# Nanobody design against an Actinomycetes NIPSNAP domain-containing protein

Target, the NIPSNAP domain-containing protein: MAEYMLAQLRLRYGFATLERYNATMPLVRDLFESQGIRLRHGVVTRVGPLFEAWNLWEIEDQGHVARAFAALASSPSPEFETVAQALDEIVVSEDVRYLESLPFSPV

Starting nanobody (VHH, 117 residues): QLQLVESGGGLVQAGGSLRLSCTASGSVGSMGWFRQGPGKEREFVASILRFPGFAYYVDSVKGRFTISRDNAKNTLYLQMNSLKSEDTAVYYCAAKELGGGTEYAHWGKGTRVTVSS

Folding the sequences together gives this model.
């Protein structure tokens, strides 16, 4: 049974923000993947609330994200500091949900 | 309108300690402390991100001052230890809006810190 964290981000309005978000998220992905958290999908709204992005992360359990942040923060890399500052400047809010796969899910 | 209210300033002897607080009336992004000494320009002291709470300091206070925040209470702190006469200033709380770029959009009225020798 696969477990997930869904992050729903509202971003600062503007296409320049989307450009910065697209430049930043590969670093976020790499940092999380170094901790065993894998990005399954990253999407942005095409119709609906503009400048809203969703990221679906595969995790081992609900505590996985907290352990990952603790590990990354104990010896912060320049990449982690860069990501933290960029997201601080462009993310208005984040809603997080912890999810599990249903039996019909292919994974 | 977002308000920032500082407290904790006062008179202290060199080598002493003070703790400054700043309460925001709502949720904010990065927060920081700035200070303006007599006849000087306002200078950066310390800042802290909303998440993951990385803190940054001007070199002259590193090791002596500790910035922290409690996001549930919308409150920023500055623990100032080993105070020196050159730390005498009005200390201002500042905050960015959530997703608000690089600029501190909100400022408190300041709290005075006087360090006597």
């Amino acid at each position: 049974m696969a477990e997930y964290m869904l992050a729903q981000l509202r971003l600062r309005y503007g296409f320049a923000t989307l450009e910065r978000y697209n430049a930043t998220m590969p670093l976020v992905r790499d940092l999380f993947e170094s901790q065993g958290i894998r990005l399954r999908h990253g999407v942005v709204t095409r119709v609906g609330p503009l400048f809203e992005a969703w990221n679906l992360w595969e995790i081992e359990d609900q505590g996985h994200v907290a352990r990952a942040f603790a590990a990354l923060a104990s010896s912060p890399s320049p990449e982690f500091e860069t990501v933290a500052q960029a997201l601080d400047e462009i993310v208005v809010s984040e809603d997080v949900r912890y999810l599990e796969s249903l039996p019909f899910s292919p994974v | 309108q977002l308000q920032l209210v500082e407290s904790g300033g006062g008179l202290v002897q060199a080598g002493g300690s003070l703790r400054l607080s700043c309460t925001a009336s709502g949720s904010v992004g990065s927060m920081g402390w700035f200070r303006q000494g007599p006849g000087k320009e306002r200078e950066f002291v310390a800042s802290i991100l909303r998440f993951p709470g990385f803190a940054y300091y001007v070199d002259s206070v590193k090791g002596r001052f500790t910035i922290s925040r409690d996001n549930a209470k919308n409150t920023l702190y500055l623990q100032m230890n080993s105070l020196k006469s050159e730390d005498t200033a009005v200390y201002y709380c500042a905050a960015k809006e959530l997703g608000g770029g690089t600029e501190y959009a909100h400022w408190g009225k300041g709290t005075r810190v006087t360090v006597s020798s």

## The site

The site centres on the target helix from F80 to I90, which mixes hydrophobic side chains with the acidic E81, D88 and E89. Nearby are target V28, L31, F32, F69 and P76, along with R12 and the stretch from V91 to E94.

In the starting design, binder L49, P52 and F54 rest against the helix, and binder F51 touches target F69. Binder S30 and Y56 hydrogen-bond to target D88 and Q85, respectively. Binder L98 lies on target V92, and the glycines that follow it bond through their backbone to target R12, E89 and V91.

Numbering is sequential along each chain, not an antibody scheme. All structures and outcomes here come from computation, not experiment. Each trial is made on, and compared with, the best design so far, called the working design.

## The helix and its hydrophobic neighbours

In trial 1, the S30K, F51R and G99A changes are predicted to hurt binding severely. Previously, binder S30 bonds to target D88, binder F51 touches target F69, and the binder G99 backbone bonds to target R12 and V91. The variant cannot be placed reliably on the target, so its contacts are unknown. A charge beside a hydrophobic surface or a methyl group in a close-fitting loop could each be costly, but neither can be singled out.

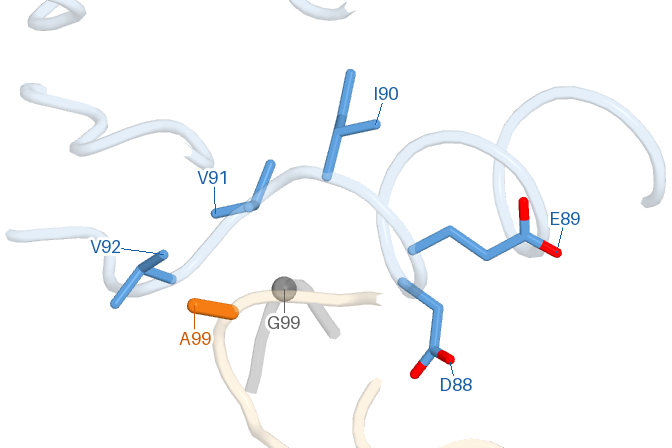
G99A laid onto the earlier design's pose beside target D88 to V92, with the old side chain gray, the new one orange and target residues blue. These views use one predicted model apiece and draw its polar contacts as dashes; the discussion ignores those that don't recur across predictions.

For L49T, P52W and K96R together, in trial 2, predicted binding to the target is higher. Proline at binder 52 reaches only target F80 and A84, whereas tryptophan also meets V28, L31, F32, F69, V83 and L87. Binder T49 keeps target A84 and D88 but leaves Q85, and binder 96 trades a glancing contact with target E89 for one with Q85. Filling the hydrophobic pocket is the likeliest source of the gain, though this trial does not isolate it. All three changes enter the working design.

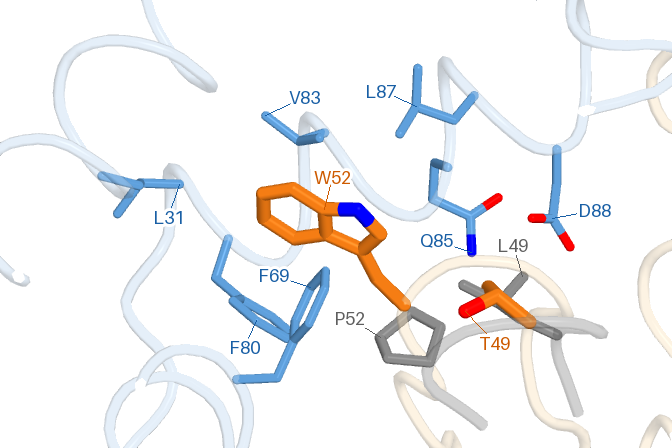
P52W and L49T with target L31, F69, F80, V83, Q85, L87 and D88.

Trial 3, F51Y, does essentially nothing to predicted binding. Either ring lies against target L87, D88 and V91, and the new hydroxyl adds hydrogen bonds to the backbone of target V92 and V91. Those bonds may only repay the cost of taking the hydroxyl out of water. The working design keeps F51.

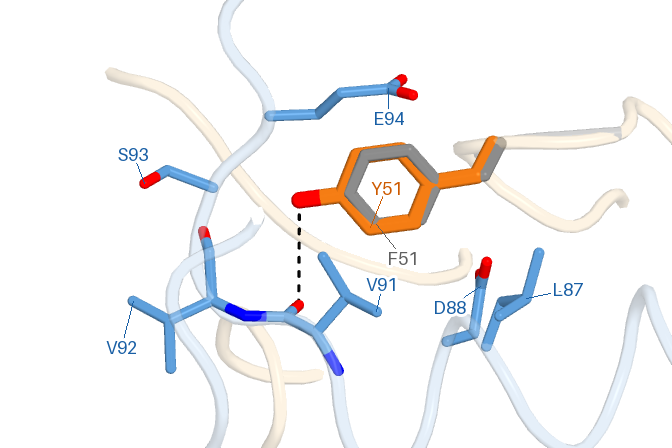
F51Y with target L87, D88 and V91 to E94.

## The rim around target E81

In the calculations for trial 4, S30T with F54Y appears to boost binding. Binder T30 bonds to target D88 just as serine does. Binder Y54 keeps the ring's contacts with target P76, F80 and E81, adds A84, and hydrogen-bonds to E81. Tyrosine plausibly suits a spot where a hydrophobic surface meets an acid, although threonine may contribute too. Both changes are carried forward.

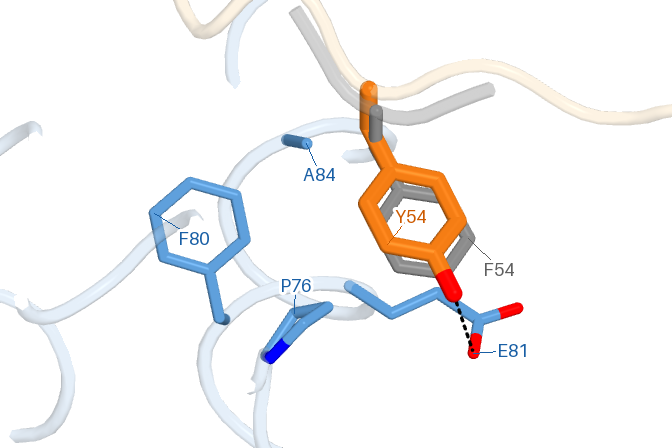
F54Y with target P76, F80, E81 and A84.

As a result of Y54H and T102D, in trial 5, predicted affinity is lost. Binder H54 retains the tyrosine's partners, including the bond to target E81, but nearby binder Y56 shifts its bond to the E81 backbone and loses the one to target Q85. Binder T102 rests on target E89, while aspartate only grazes it, perhaps because like charges repel. Either change could be responsible, and neither is kept.

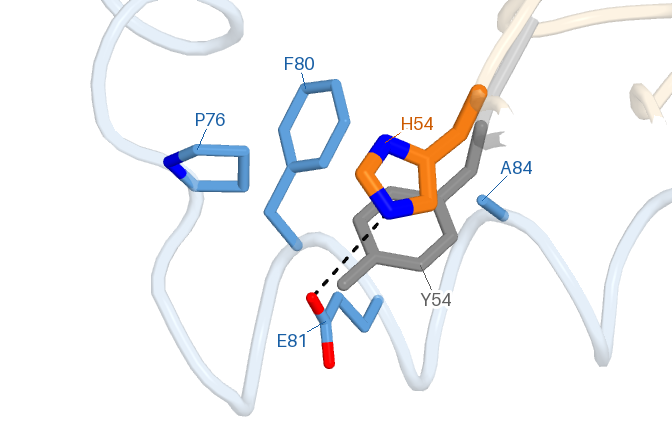
Y54H with target P76, F80, E81 and A84.

## The helix around target D88

For the R50W variant of trial 6, the modelled strength of binding shrinks sharply. Binder 50 keeps its backbone bond to target D88, and the indole gains a contact with target V91. However, binder F51 loses its hold on target D88 and V91, and binder Y56 loses its bond to target E81. The bulky ring seems to compete with its neighbour for the same surface.

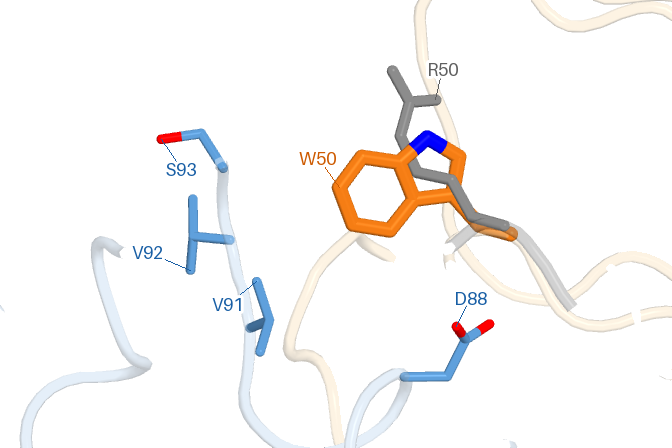
R50W with target D88, V91, V92 and S93.

In trial 7, the T49K change is predicted to hurt binding badly. Threonine sits against target A84 and D88, while lysine leaves A84 and reaches target Q85 with a hydrogen bond. Binder Y54 also comes off A84, and binder Y56 comes off target E81. A long side chain here probably disturbs the neighbouring tyrosines, even though a positive charge might seem suited to an acidic helix.

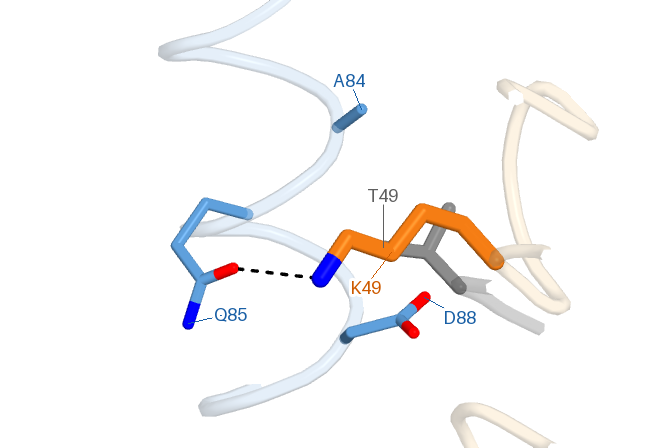
T49K with target A84, Q85 and D88.

For R50K, W52M and G101Y, in trial 8, computed binding is lower. Binder K50 preserves the backbone bond to target D88, but binder M52 falls short of target V28, L31 and F32. Binder Y101 gives up glycine's backbone bond to target E89, instead lying against target R12 and E89 and bonding to target R20. Binder T102 loses E89 as well. A less full pocket, a shifted loop or both could explain the decline.

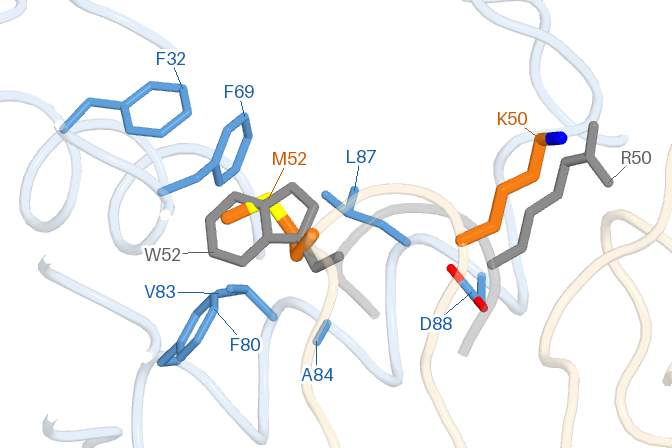
W52M and R50K with target F32, F69, F80, V83, A84, L87 and D88.

Trial 9 pairs T49Y with Y54M, which greatly reduces predicted binding relative to the working design. Binder Y49 adds target Q85 to the threonine's contacts, while binder M54 loses target A84 and the hydrogen bond to E81. Binder Y56 loses its bonds to target E81 and Q85. The disturbance resembles that of T49K and suggests crowding at 49, but the missing tyrosine at 54 may matter as much.

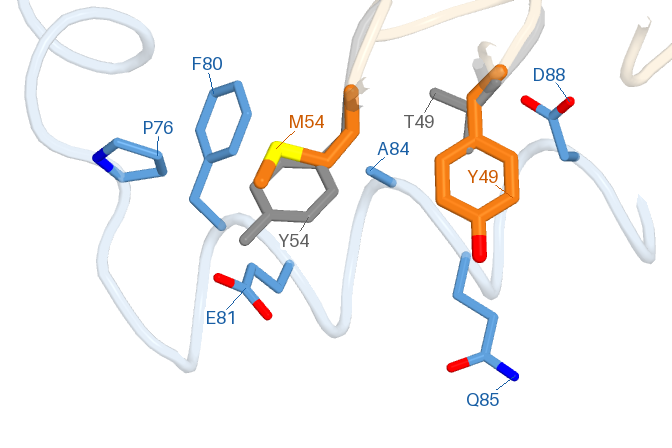
Y54M and T49Y with target P76, F80, E81, A84, Q85 and D88.

## The pocket and the strand at target V92

In the model for trial 10, combining W52F, L98I and T102R appears to compromise binding heavily. Binder F52 no longer reaches target L31, while binder I98 still touches target V92. Binder R102 turns threonine's simple contact with target E89 into a salt bridge, yet binder G101 loses its backbone bond to that residue, and binder Y56 loosens from target E81 and Q85. The salt bridge does not rescue the combination, and the blame cannot be apportioned.

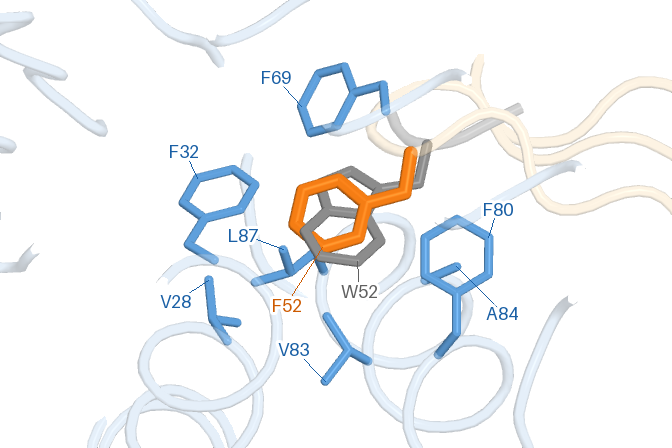
W52F with target V28, F32, F69, F80, V83, A84 and L87.

As a result of W52G and L98Y, in trial 11, much of the predicted affinity is lost. In the working design, W52 fills the target pocket and L98 rests on target V92, but no dependable binding arrangement emerges for the variant. Glycine would leave the pocket empty and make the loop more flexible, though the change at 98 may also be harmful.

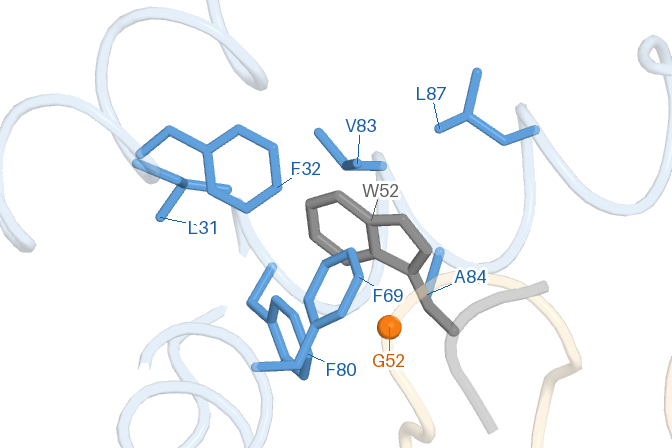
W52G with target L31, F32, F69, F80, V83, A84 and L87.

For L98Y alone, in trial 12, the expected strength of binding shrinks greatly. Tyrosine still touches target V92 and adds a hydrogen bond to its backbone. Next door, however, binder G99 loses its backbone bonds to target D88 and V91. The larger ring probably pushes the loop out of register. This change is thus damaging even with W52 in place, and the working design keeps L98.

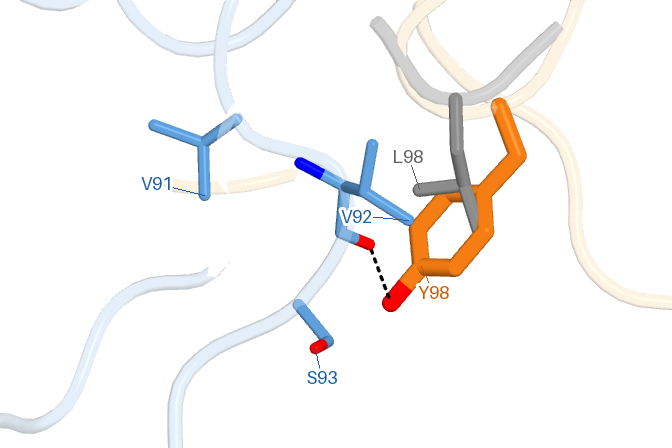
L98Y with target V91, V92 and S93.

## Binder loop 49 to 52

In trial 13, the W52I change is predicted to hurt binding. Isoleucine keeps target F69, F80, V83, A84 and L87 but, like methionine, misses V28, L31 and F32. Binder G101 and T102 also lose their contacts with target E89. Hydrophobicity alone seems insufficient without the reach of the indole.

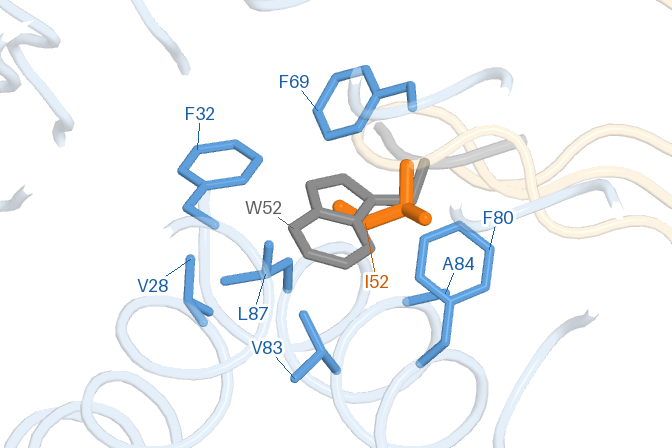
W52I with target V28, F32, F69, F80, V83, A84 and L87.

For R50Y, in trial 14, predicted binding to the target is higher. Arginine and tyrosine both make only a backbone bond to target D88, so the contacts do not explain the gain. Removing the charge or adding a ring cannot be the whole reason, since tryptophan does both and fares poorly. Unlike tryptophan, tyrosine leaves the contacts of binder F51 intact. Y50 joins the working design.

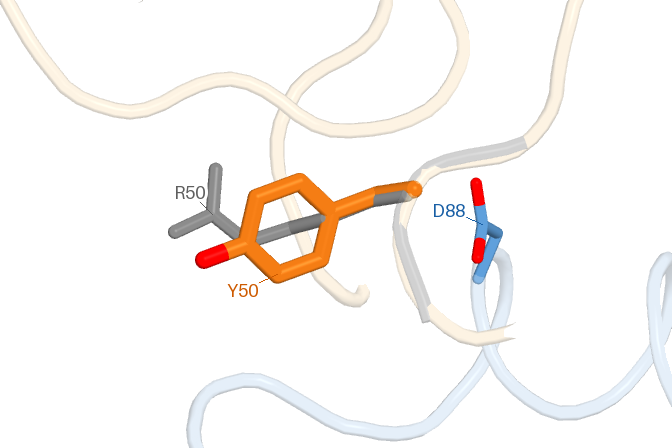
R50Y with target D88.

Trial 15, W52F on its own, reduces modelled binding. Phenylalanine reaches all the tryptophan's partners except target L31. Binder F51 picks up target E94, but binder Y54 loses target A84, and binder G101 and T102 lose target E89. The smaller ring may fill the pocket less snugly and let the binder settle differently.

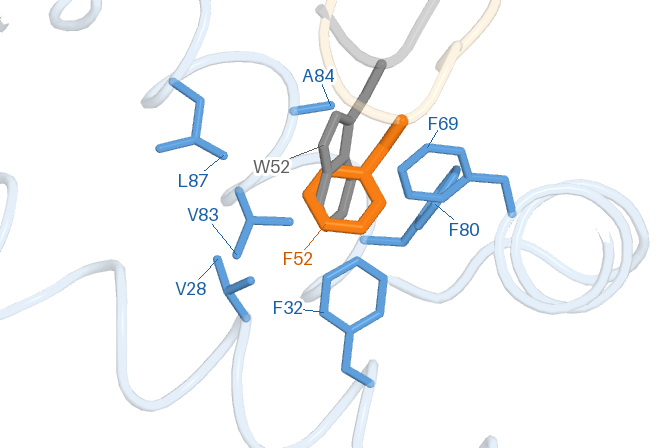
W52F with target V28, F32, F69, F80, V83, A84 and L87.

In the calculations for trial 16, T49L with W52P appears to compromise binding severely. Both changes restore starting residues, replacing the threonine against target A84 and D88 and the tryptophan in the pocket. The variant's placement is too uncertain to read contacts from. Losing the indole is a likely cause, given the other results at 52, but leucine's share is unknown.

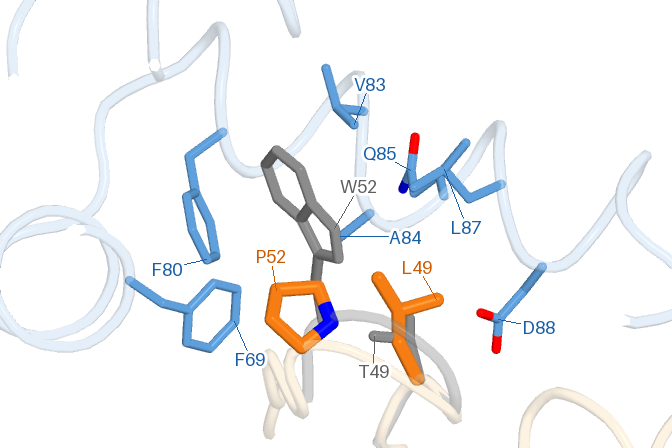
W52P and T49L laid onto the earlier design's pose, with target F69, F80, V83, A84, Q85, L87 and D88.

## The whole interface

The best design is that of trial 14, carrying S30T, L49T, R50Y, P52W, F54Y and K96R. It is predicted to bind far better than the start, and its interface is modelled with confidence.

Final nanobody: QLQLVESGGGLVQAGGSLRLSCTASGSVGTMGWFRQGPGKEREFVASITYFWGYAYYVDSVKGRFTISRDNAKNTLYLQMNSLKSEDTAVYYCAARELGGGTEYAHWGKGTRVTVSS

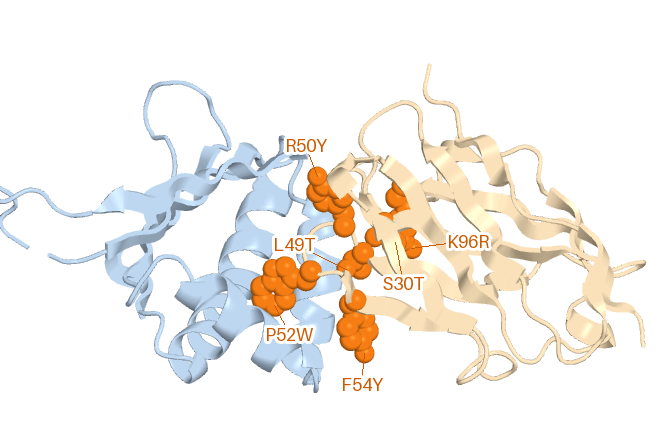
The final complex, with the target pale blue, the binder pale orange and side chains that differ from the start as orange spheres.

The predictions favor tryptophan at binder 52, filling the pocket between the target helix and target V28, L31, F32 and F69. Every variant with a smaller residue there does worse. Beside it, they favor a compact threonine at binder 49, tyrosine at 50, and either phenylalanine or tyrosine at 51 against target L87 and V91.

Along the helix, the favored design uses hydroxyl-bearing side chains: binder T30, Y54 and Y56 bond to target D88, E81 and Q85, respectively. Near the strand, it keeps binder L98 on target V92, binder T102 on target E89, and glycines at binder 99 and 101 that pair with the target backbone at D88, E89 and V91.

The predictions argue against lysine at binder 49, tryptophan at 50 and tyrosine at 98. Each gains a contact of its own while its neighbours lose theirs, so a new side chain is best judged by what happens to the whole interface.